The starting design is a 64-residue, two-helix minibinder set against a NUDIX domain-containing protein from Candidatus Saccharibacteria. All structures and outcomes described here are computed predictions, not measurements.

Target sequence: MINNTTLFVSTVVVKDGKLLVVQEGKNNYGQLDTWNFPAGHVEPGERLVDAAIREAKEESGYTVAIDGVLSVLLKNTDSGMSLVVFFLGHVADGSPVAHEEGIQQVDFVTLEALEKLNLRFPDDMIEPARRALSDKSYSLDIIMDYQEA

Starting binder: MRERTLPEELGKFGRGSEYEYRKAQRRIERAKERGLADPEYTARQYAEFEANFRRDAEAFLALN

The two are predicted to dock like this:
């Protein structure tokens, strides 16, 4: 039995009307320096919110608090299925200097600037950003975690 | 061939590919730390990296 489904989290962090973005590394195939929200895999044994906080800290250096759910995106691709949970967050404690080595830049940008960046997922990122800036989120209570033992 | 690490065969592809490979390794290591190590999970992390890398390489070659 093959299971191709992967869970991702992505956190739209708002500060002073701007959005936290990180610039990813470059490969030799010319996929240059794309920008994304802090994001990554949900790992075995990890709660969704904890994955979001971990990825934001690793990639941006910021400790964030999660305020709500912006959207859930199901992607069907040639390589399998993925589910992305987009969270709304804010900076709880701030030091961007501790971002991990593979991240080139960390910045807060306006929505207008975001729309002009070379985005990792240009079709996926704008709607969550709009919801975040309009404070349109769902309570974290929609997430129910079952933990055996 | 598959017994070698994928970066050894891809060593000319720059730091972005190495970063993604190290992220896969960290996911595997954290699963071990949590007592959730699983050979199938491990294989899937490396397979995901390889599939993504091949997709990127194929897209580049289609443009050139």
């Amino acid at each position: 039995m093959i299971n191709n489904t992967t869970l991702f989290v992505s956190t739209v962090v708002v500060k002073d009307g701007k959005l936290l973005v990180v610039q990813e590394g470059k490969n030799n195939y010319g996929q240059l320096d794309t920008w994304n929200f802090p994001a990554g895999h949900v790992e075995p044994g990890e709660r969704l919110v904890d994955a979001a906080i971990r990825e934001a800290k690793e990639e941006s250096g910021y400790t964030v608090a999660i305020d709500g759910v912006l959207s859930v995106l199901l992607k069907n691709t040639d390589s399998g299925m993925s589910l992305v949970v987009f969270f709304l967050g804010h900076v709880a404690d701030g030091s961007p200097v501790a971002h991990e080595e593979g991240i080139q830049q960390v910045d807060f940008v306006t929505l207008e600037a975001l729309e002009k960046l070379n985005l990792r997922f240009p079709d996926d990122m704008i709607e969550p950003a709009r919801r975040a800036l309009s404070d349109k989120s769902y309570s974290l209570d929609i997430i129910m975690d079952y933990q055996e033992a | 061939m598959r017994e070698r690490t994928l970066p050894e065969e891809l060593g000319k592809f720059g730091r972005g590919s190495e970063y993604e490979y190290r992220k896969a390794q960290r996911r595997i290591e954290r699963a071990k730390e949590r007592g959730l190590a699983d050979p199938e999970y491990t294989a899937r992390q490396y397979a995901e990296f390889e599939a993504n890398f091949r997709r990127d390489a194929e897209a580049f070659l289609a443009l050139n």

Helix 1 lays basic side chains over an acidic surface: binder K23 pairs with target E59, R26 with E100, R30 with E43 and E58, and R34 with E43 and E46. Binder Y19 rests on target E100, G102 and I103. Binder R27 and, from helix 2, E48 both hydrogen-bond to target H41, while binder F13, F53, A57 and F60 gather around Y29 in a target loop. Each variant is built on and compared with the reference, the best design up to that point.

Predicted affinity after G16W and E40R stands below that of the reference. Binder G16, in helix 1, shares a backbone hydrogen bond with target K26, while binder E40, in helix 2, has no lasting contact. The variant cannot be placed reliably. Tryptophan may be too bulky where the backbones run so close, though neither substitution is tested alone.

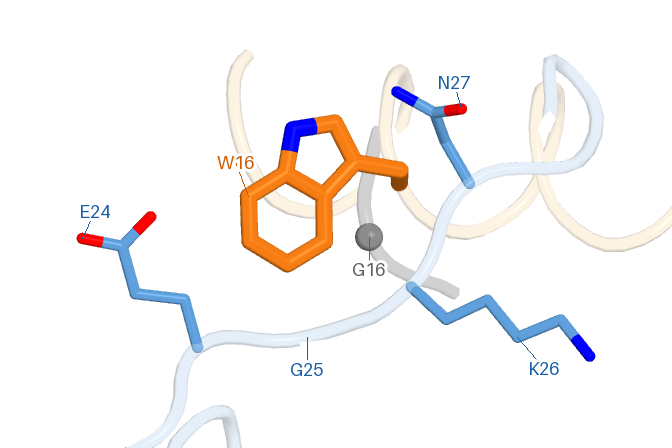
G16W laid onto the earlier pose near target G25 and K26, with the old side chain gray, the new one orange and target residues blue. Here and below, any dashes link polar atoms that lie close in one sampled model; the description keeps to bonds found in a majority of the models.

With R27S and D56H applied, predicted binding is sharply reduced. Binder R27 bonds to target H41 and lies against both H41 and E43, whereas binder D56, in helix 2, only brushes target Y29 and Q31. No dependable pose emerges, plausibly because serine is too short to reach arginine's partners.

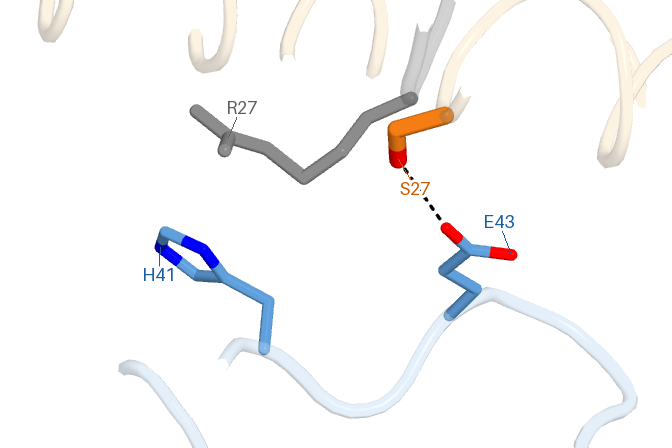
R27S beside target H41 and E43.

If the binder takes on F13H and D56T, its engagement with the target is expected to be impaired. In helix 1, H13 still bonds to target N28 and lies against Y29, and it adds a hydrogen bond to that tyrosine. Binder T56 also settles against Y29. These local gains do not explain the decline, which may instead reflect binder E48 losing its packing against target H41.

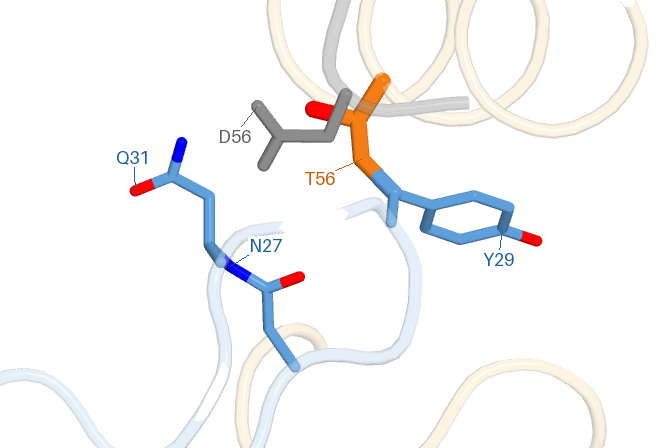
D56T near target N27, Y29 and Q31.

Modelled affinity after R30K and F53L stands far below that of the reference. Binder R30 bridges target E43 and E58, and F53 in helix 2 leans on target Y29. The variant's placement is uncertain. Lysine keeps the charge but lacks the broad guanidinium group that can span neighbouring carboxylates, and leucine gives up an aromatic face, so either loss could matter.

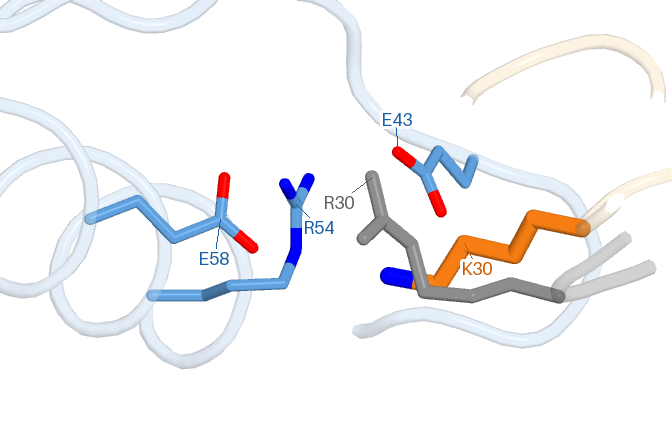
R30K laid onto the earlier pose among target E43, R54 and E58.

With N64Q applied, predicted binding is enhanced. The binder's terminal asparagine has no stable partner, while the longer glutamine just reaches target Q31. The pose shifts, bringing binder R55 near the like-charged target R120. These contacts do little to explain the gain. N64Q is carried forward in the new reference.

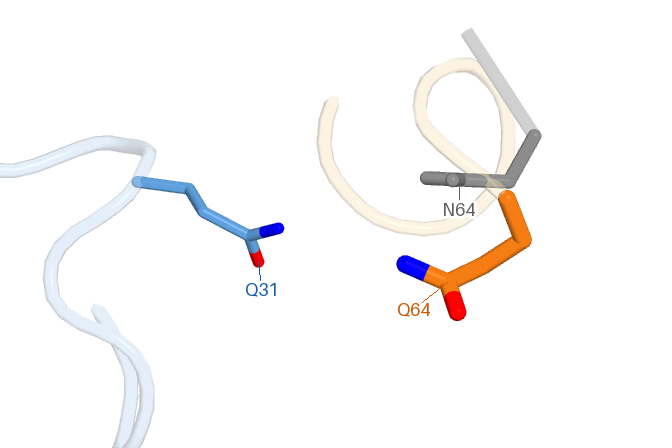
N64Q near target Q31, with the old binder laid onto the new pose.

If the binder takes on F13N and S17L, its engagement is predicted to be severely impaired. In the reference, F13 shares a backbone hydrogen bond with target N28, and S17, a turn along helix 1, grazes target K26. The variant has no reliable placement. Asparagine could keep a backbone bond, so its poorer fit to a helix, or crowding by leucine, may be responsible.

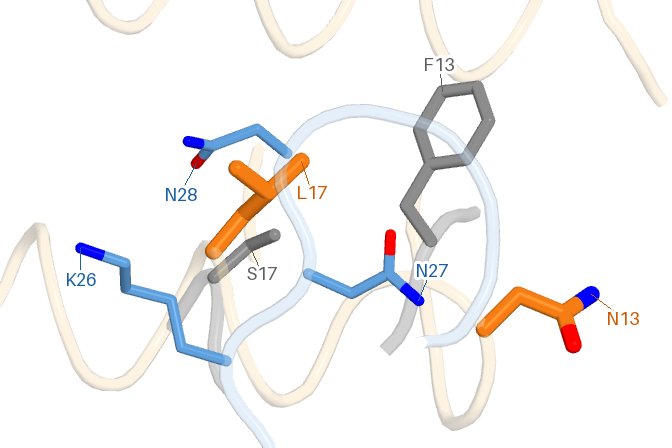
F13N and S17L beside target K26, N27 and N28.

Computed affinity after R27S alone stands far below that of the reference. The arginine that engages target H41 and E43 is removed, and no convincing pose remains. This isolates binder position 27 as important, probably because arginine supplies both a hydrogen-bonding tip and a long packing surface.

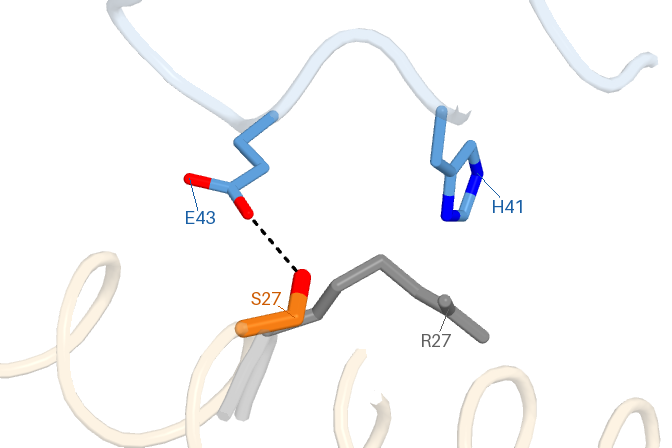
R27S with target H41 and E43.

With L63R applied, binding is predicted to be reduced. Binder L63, at the end of helix 2, rests against target Q31, but the arginine finds no lasting partner. The pose moves, and binder F13, D56 and A57 come against target Y29. That packing apparently does not repay the exchange of a seated leucine for an unpaired, flexible side chain.

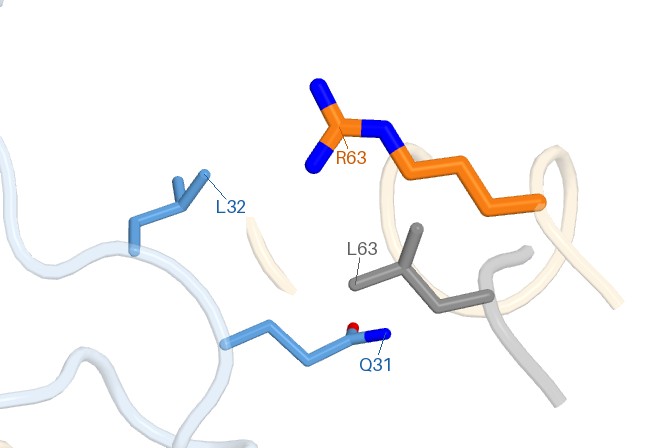
L63R near target Q31 and L32.

If the binder takes on R27I and R34L, its modelled engagement is greatly impaired. Binder R27 holds target H41, while R34, at the end of helix 1, pairs with target E43 and bonds to the backbone of P44. The variant's pose is unresolved. Hydrophobic replacements can make none of these polar interactions, which is a likely cause.

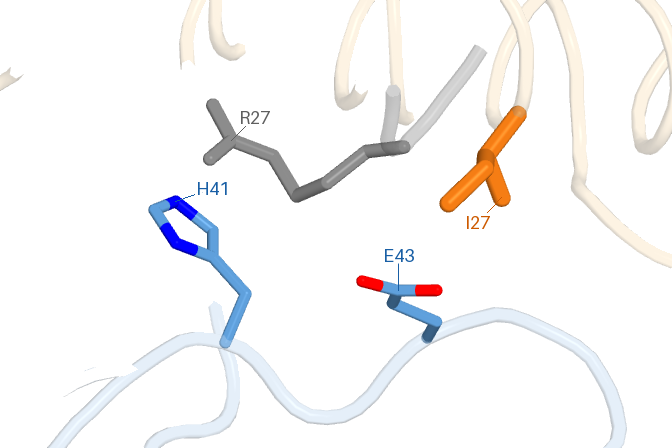
R27I laid onto the earlier pose beside target H41 and E43.

Expected affinity after F13H and E48D stands far below that of the reference. Binder F13 meets target N28 through its backbone, and binder E48 both bonds to and lies against target H41. No trustworthy pose results. Aspartate keeps the charge but is a methylene shorter and may fall short of H41, although F13H could share the blame.

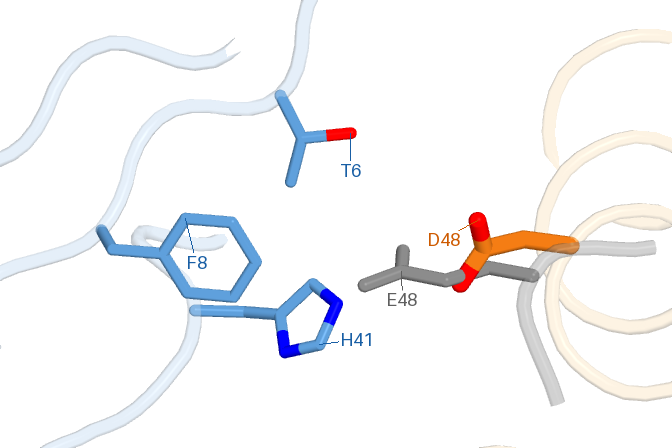
E48D near target T6, F8 and H41.

With R34N and L63A applied, computed binding is greatly reduced. Binder N34 keeps neither the salt bridge to target E43 nor the bond to the P44 backbone, and binder A63 loses touch with target Q31. Binder Y19 gains a hydrogen bond to target E59, seemingly too little to offset shorter side chains at opposite ends of the interface.

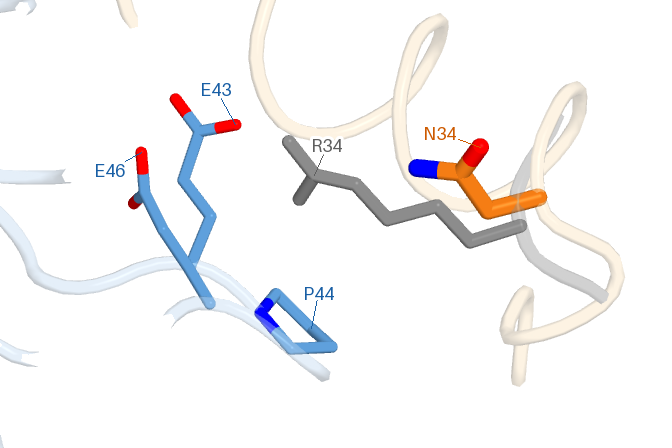
R34N near target E43, P44 and E46.

If the binder takes on K23N and R26H, its engagement is expected to suffer badly. In the reference these helix 1 residues form salt bridges with target E59 and E100, respectively. The variant cannot be positioned with confidence. Asparagine is neutral, histidine is mostly so, and both are shorter, which probably suits this acidic patch poorly.

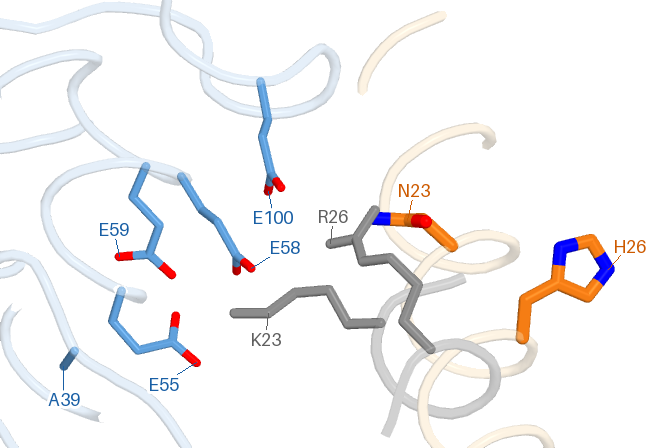
K23N and R26H laid onto the earlier pose near target E58, E59 and E100.

Predicted affinity after R27P and R30K falls far below that of the reference. Both arginines serve the patch formed by target H41, E43 and E58, and without them no clear binding mode appears. Proline cannot reproduce the reach of R27 and may also bend helix 1, so the lysine's share of the loss is unknown.

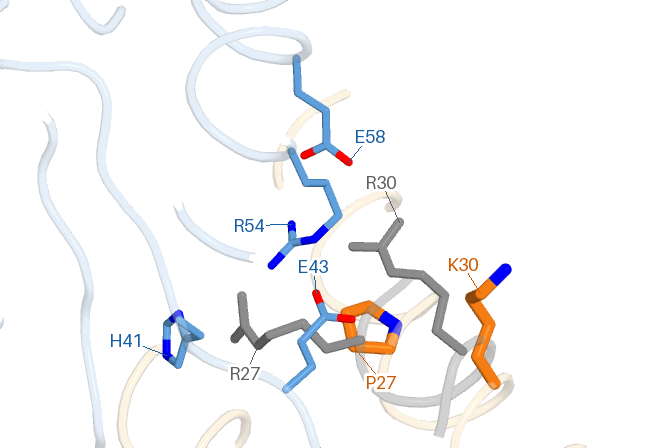
R27P and R30K laid onto the earlier pose beside target H41, E43 and E58.

With G16P and Y19L applied, modelled binding is reduced. Binder P16 loses glycine's light touch on target G25 and K26. Binder L19 still lies against target E100 and G102, but lacks tyrosine's hydrogen bond to E100 and its contact with I103. The pose shifts, and binder R22 bonds to the backbone of target E101. The missing phenol, or proline strain in the helix, may outweigh that gain.

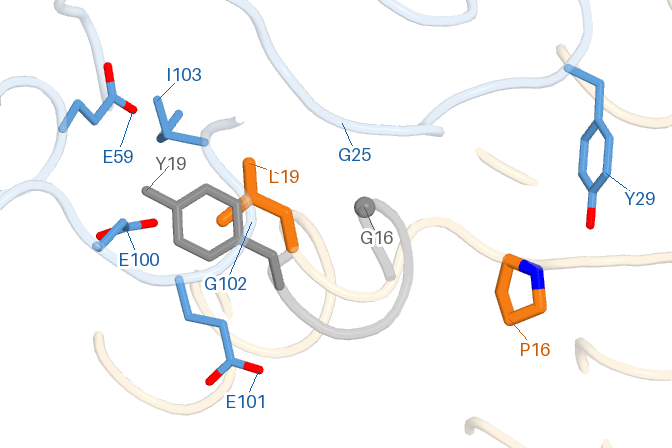
G16P and Y19L near target G25, E100, G102 and I103.

If the binder takes on G14Q and R34V, its predicted engagement is impaired. In helix 1, Q14 loses glycine's faint contact with target N27 and N28, and V34 trades arginine's polar bonds for packing against target P44. As the pose moves, binder R4 reaches target L32 and D33. However, binder K23 loses its salt bridge to target E59, and target E43 loses its packing with binder R27 and its salt bridge with R30. Loosening at the acidic patch seems the greater effect.

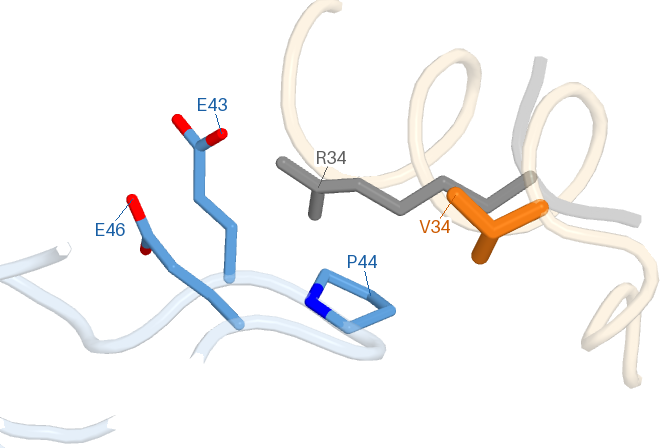
R34V beside target E43, P44 and E46.

Modelled affinity after R27K stands far below that of the reference. Where arginine engages target H41 and E43, lysine yields no dependable pose. This lone substitution preserves the charge, so the site appears to need the flat shape, reach or hydrogen-bond geometry of the guanidinium group.

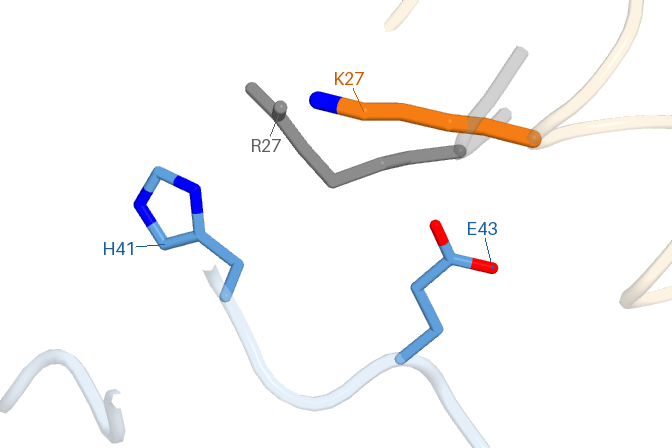
R27K beside target H41 and E43.

With E9K and L63R applied, binding is predicted to be enhanced. Binder R63 now lies along target Q31 and bonds to the backbone of Y29, while K9, early in helix 1, grazes target L32 where glutamate had no stable contact. In the shifted pose, binder R4 and K12 pair with target D33, K12 also meets target L32, and binder R55 leaves the like-charged target R120. Since L63R alone is unfavourable, its value appears to depend on context. Reversing the charge at position 9 may let this region approach D33, though E9K is never tested alone. Both substitutions join the reference.

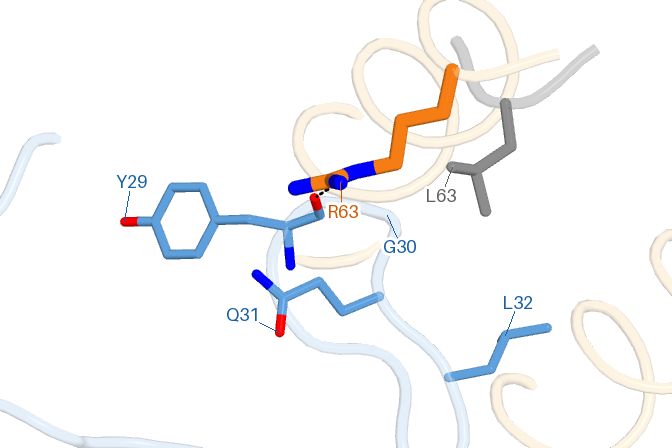
L63R beside target Y29, G30, Q31 and L32.

If the binder takes on K12V and G16A, its engagement is expected to be enhanced. Binder V12 keeps the packing against target L32 but gives up lysine's salt bridge to D33 and hydrogen bond to Q104. Binder A16 sits against target G25 and K26, where glycine only brushed K26. Elsewhere, binder E20 pairs with target K26 and R120, and binder A31 meets target P44, while binder R34 loses target E46 and binder R55 and D56 lose contacts with target Y29. Alanine may fill a small gap and steady the helix, but the credit cannot be divided. Both substitutions are carried forward.

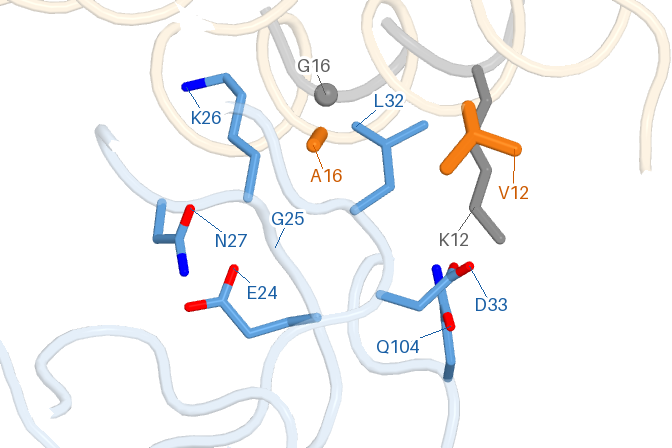
K12V and G16A near target G25, K26, L32, D33 and Q104.

Computed affinity after A31F and E48Y stands far below that of the reference. Binder A31, in helix 1, fits against target P44, and binder E48 bonds to target H41. The variant has no well-defined pose. Large rings may crowd either site, and tyrosine also removes the carboxylate that serves H41.

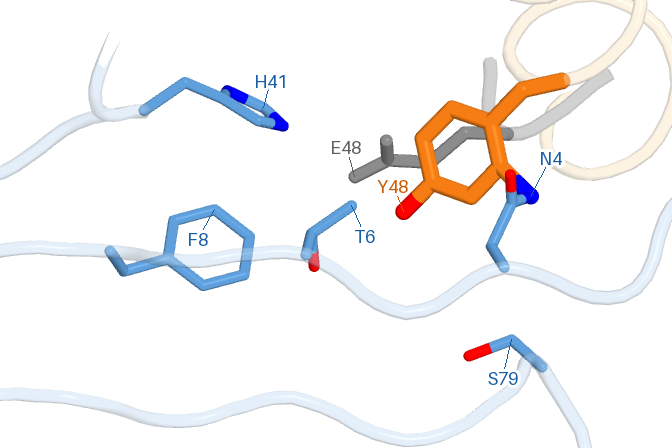
E48Y among target T6, F8, H41 and S79.

The best design overall carries E9K, K12V, G16A, L63R and N64Q. Its interface is modelled with confidence, and its predicted binding is far better than that of the starting design.

Final binder: MRERTLPEKLGVFGRASEYEYRKAQRRIERAKERGLADPEYTARQYAEFEANFRRDAEAFLARQ

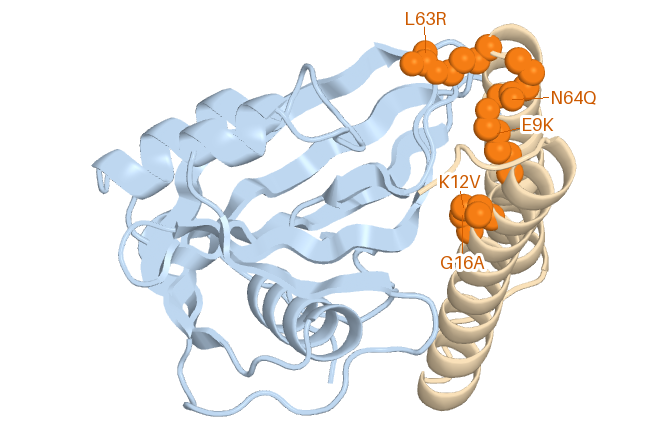
The whole final complex, with the target pale blue, the binder pale orange and side chains that differ from the start as orange spheres.

The predictions favor a binder that holds target H41 and the surrounding glutamates with long polar side chains. Arginine at binder position 27 is the clearest requirement, since serine and lysine each cause a large predicted loss on their own. Paired substitutions give less direct support for keeping basic K23, R26, R30 and R34, the full reach of E48, and the ring and hydroxyl of Y19.

Along the target stretch from G25 to D33, the favored binder offers compact packing groups, valine at 12 and alanine at 16, together with lysine at 9, arginine at 63 and glutamine at 64. Complementary charges accompany them, with binder R4 facing target D33 and binder E20 and D56 facing target K26. The predictions argue against introducing R63 without K9 and, with the caution due to paired changes, against prolines in helix 1, large rings at binder positions 16, 31 and 48, and shortening or neutralising the side chains that reach the acidic patch.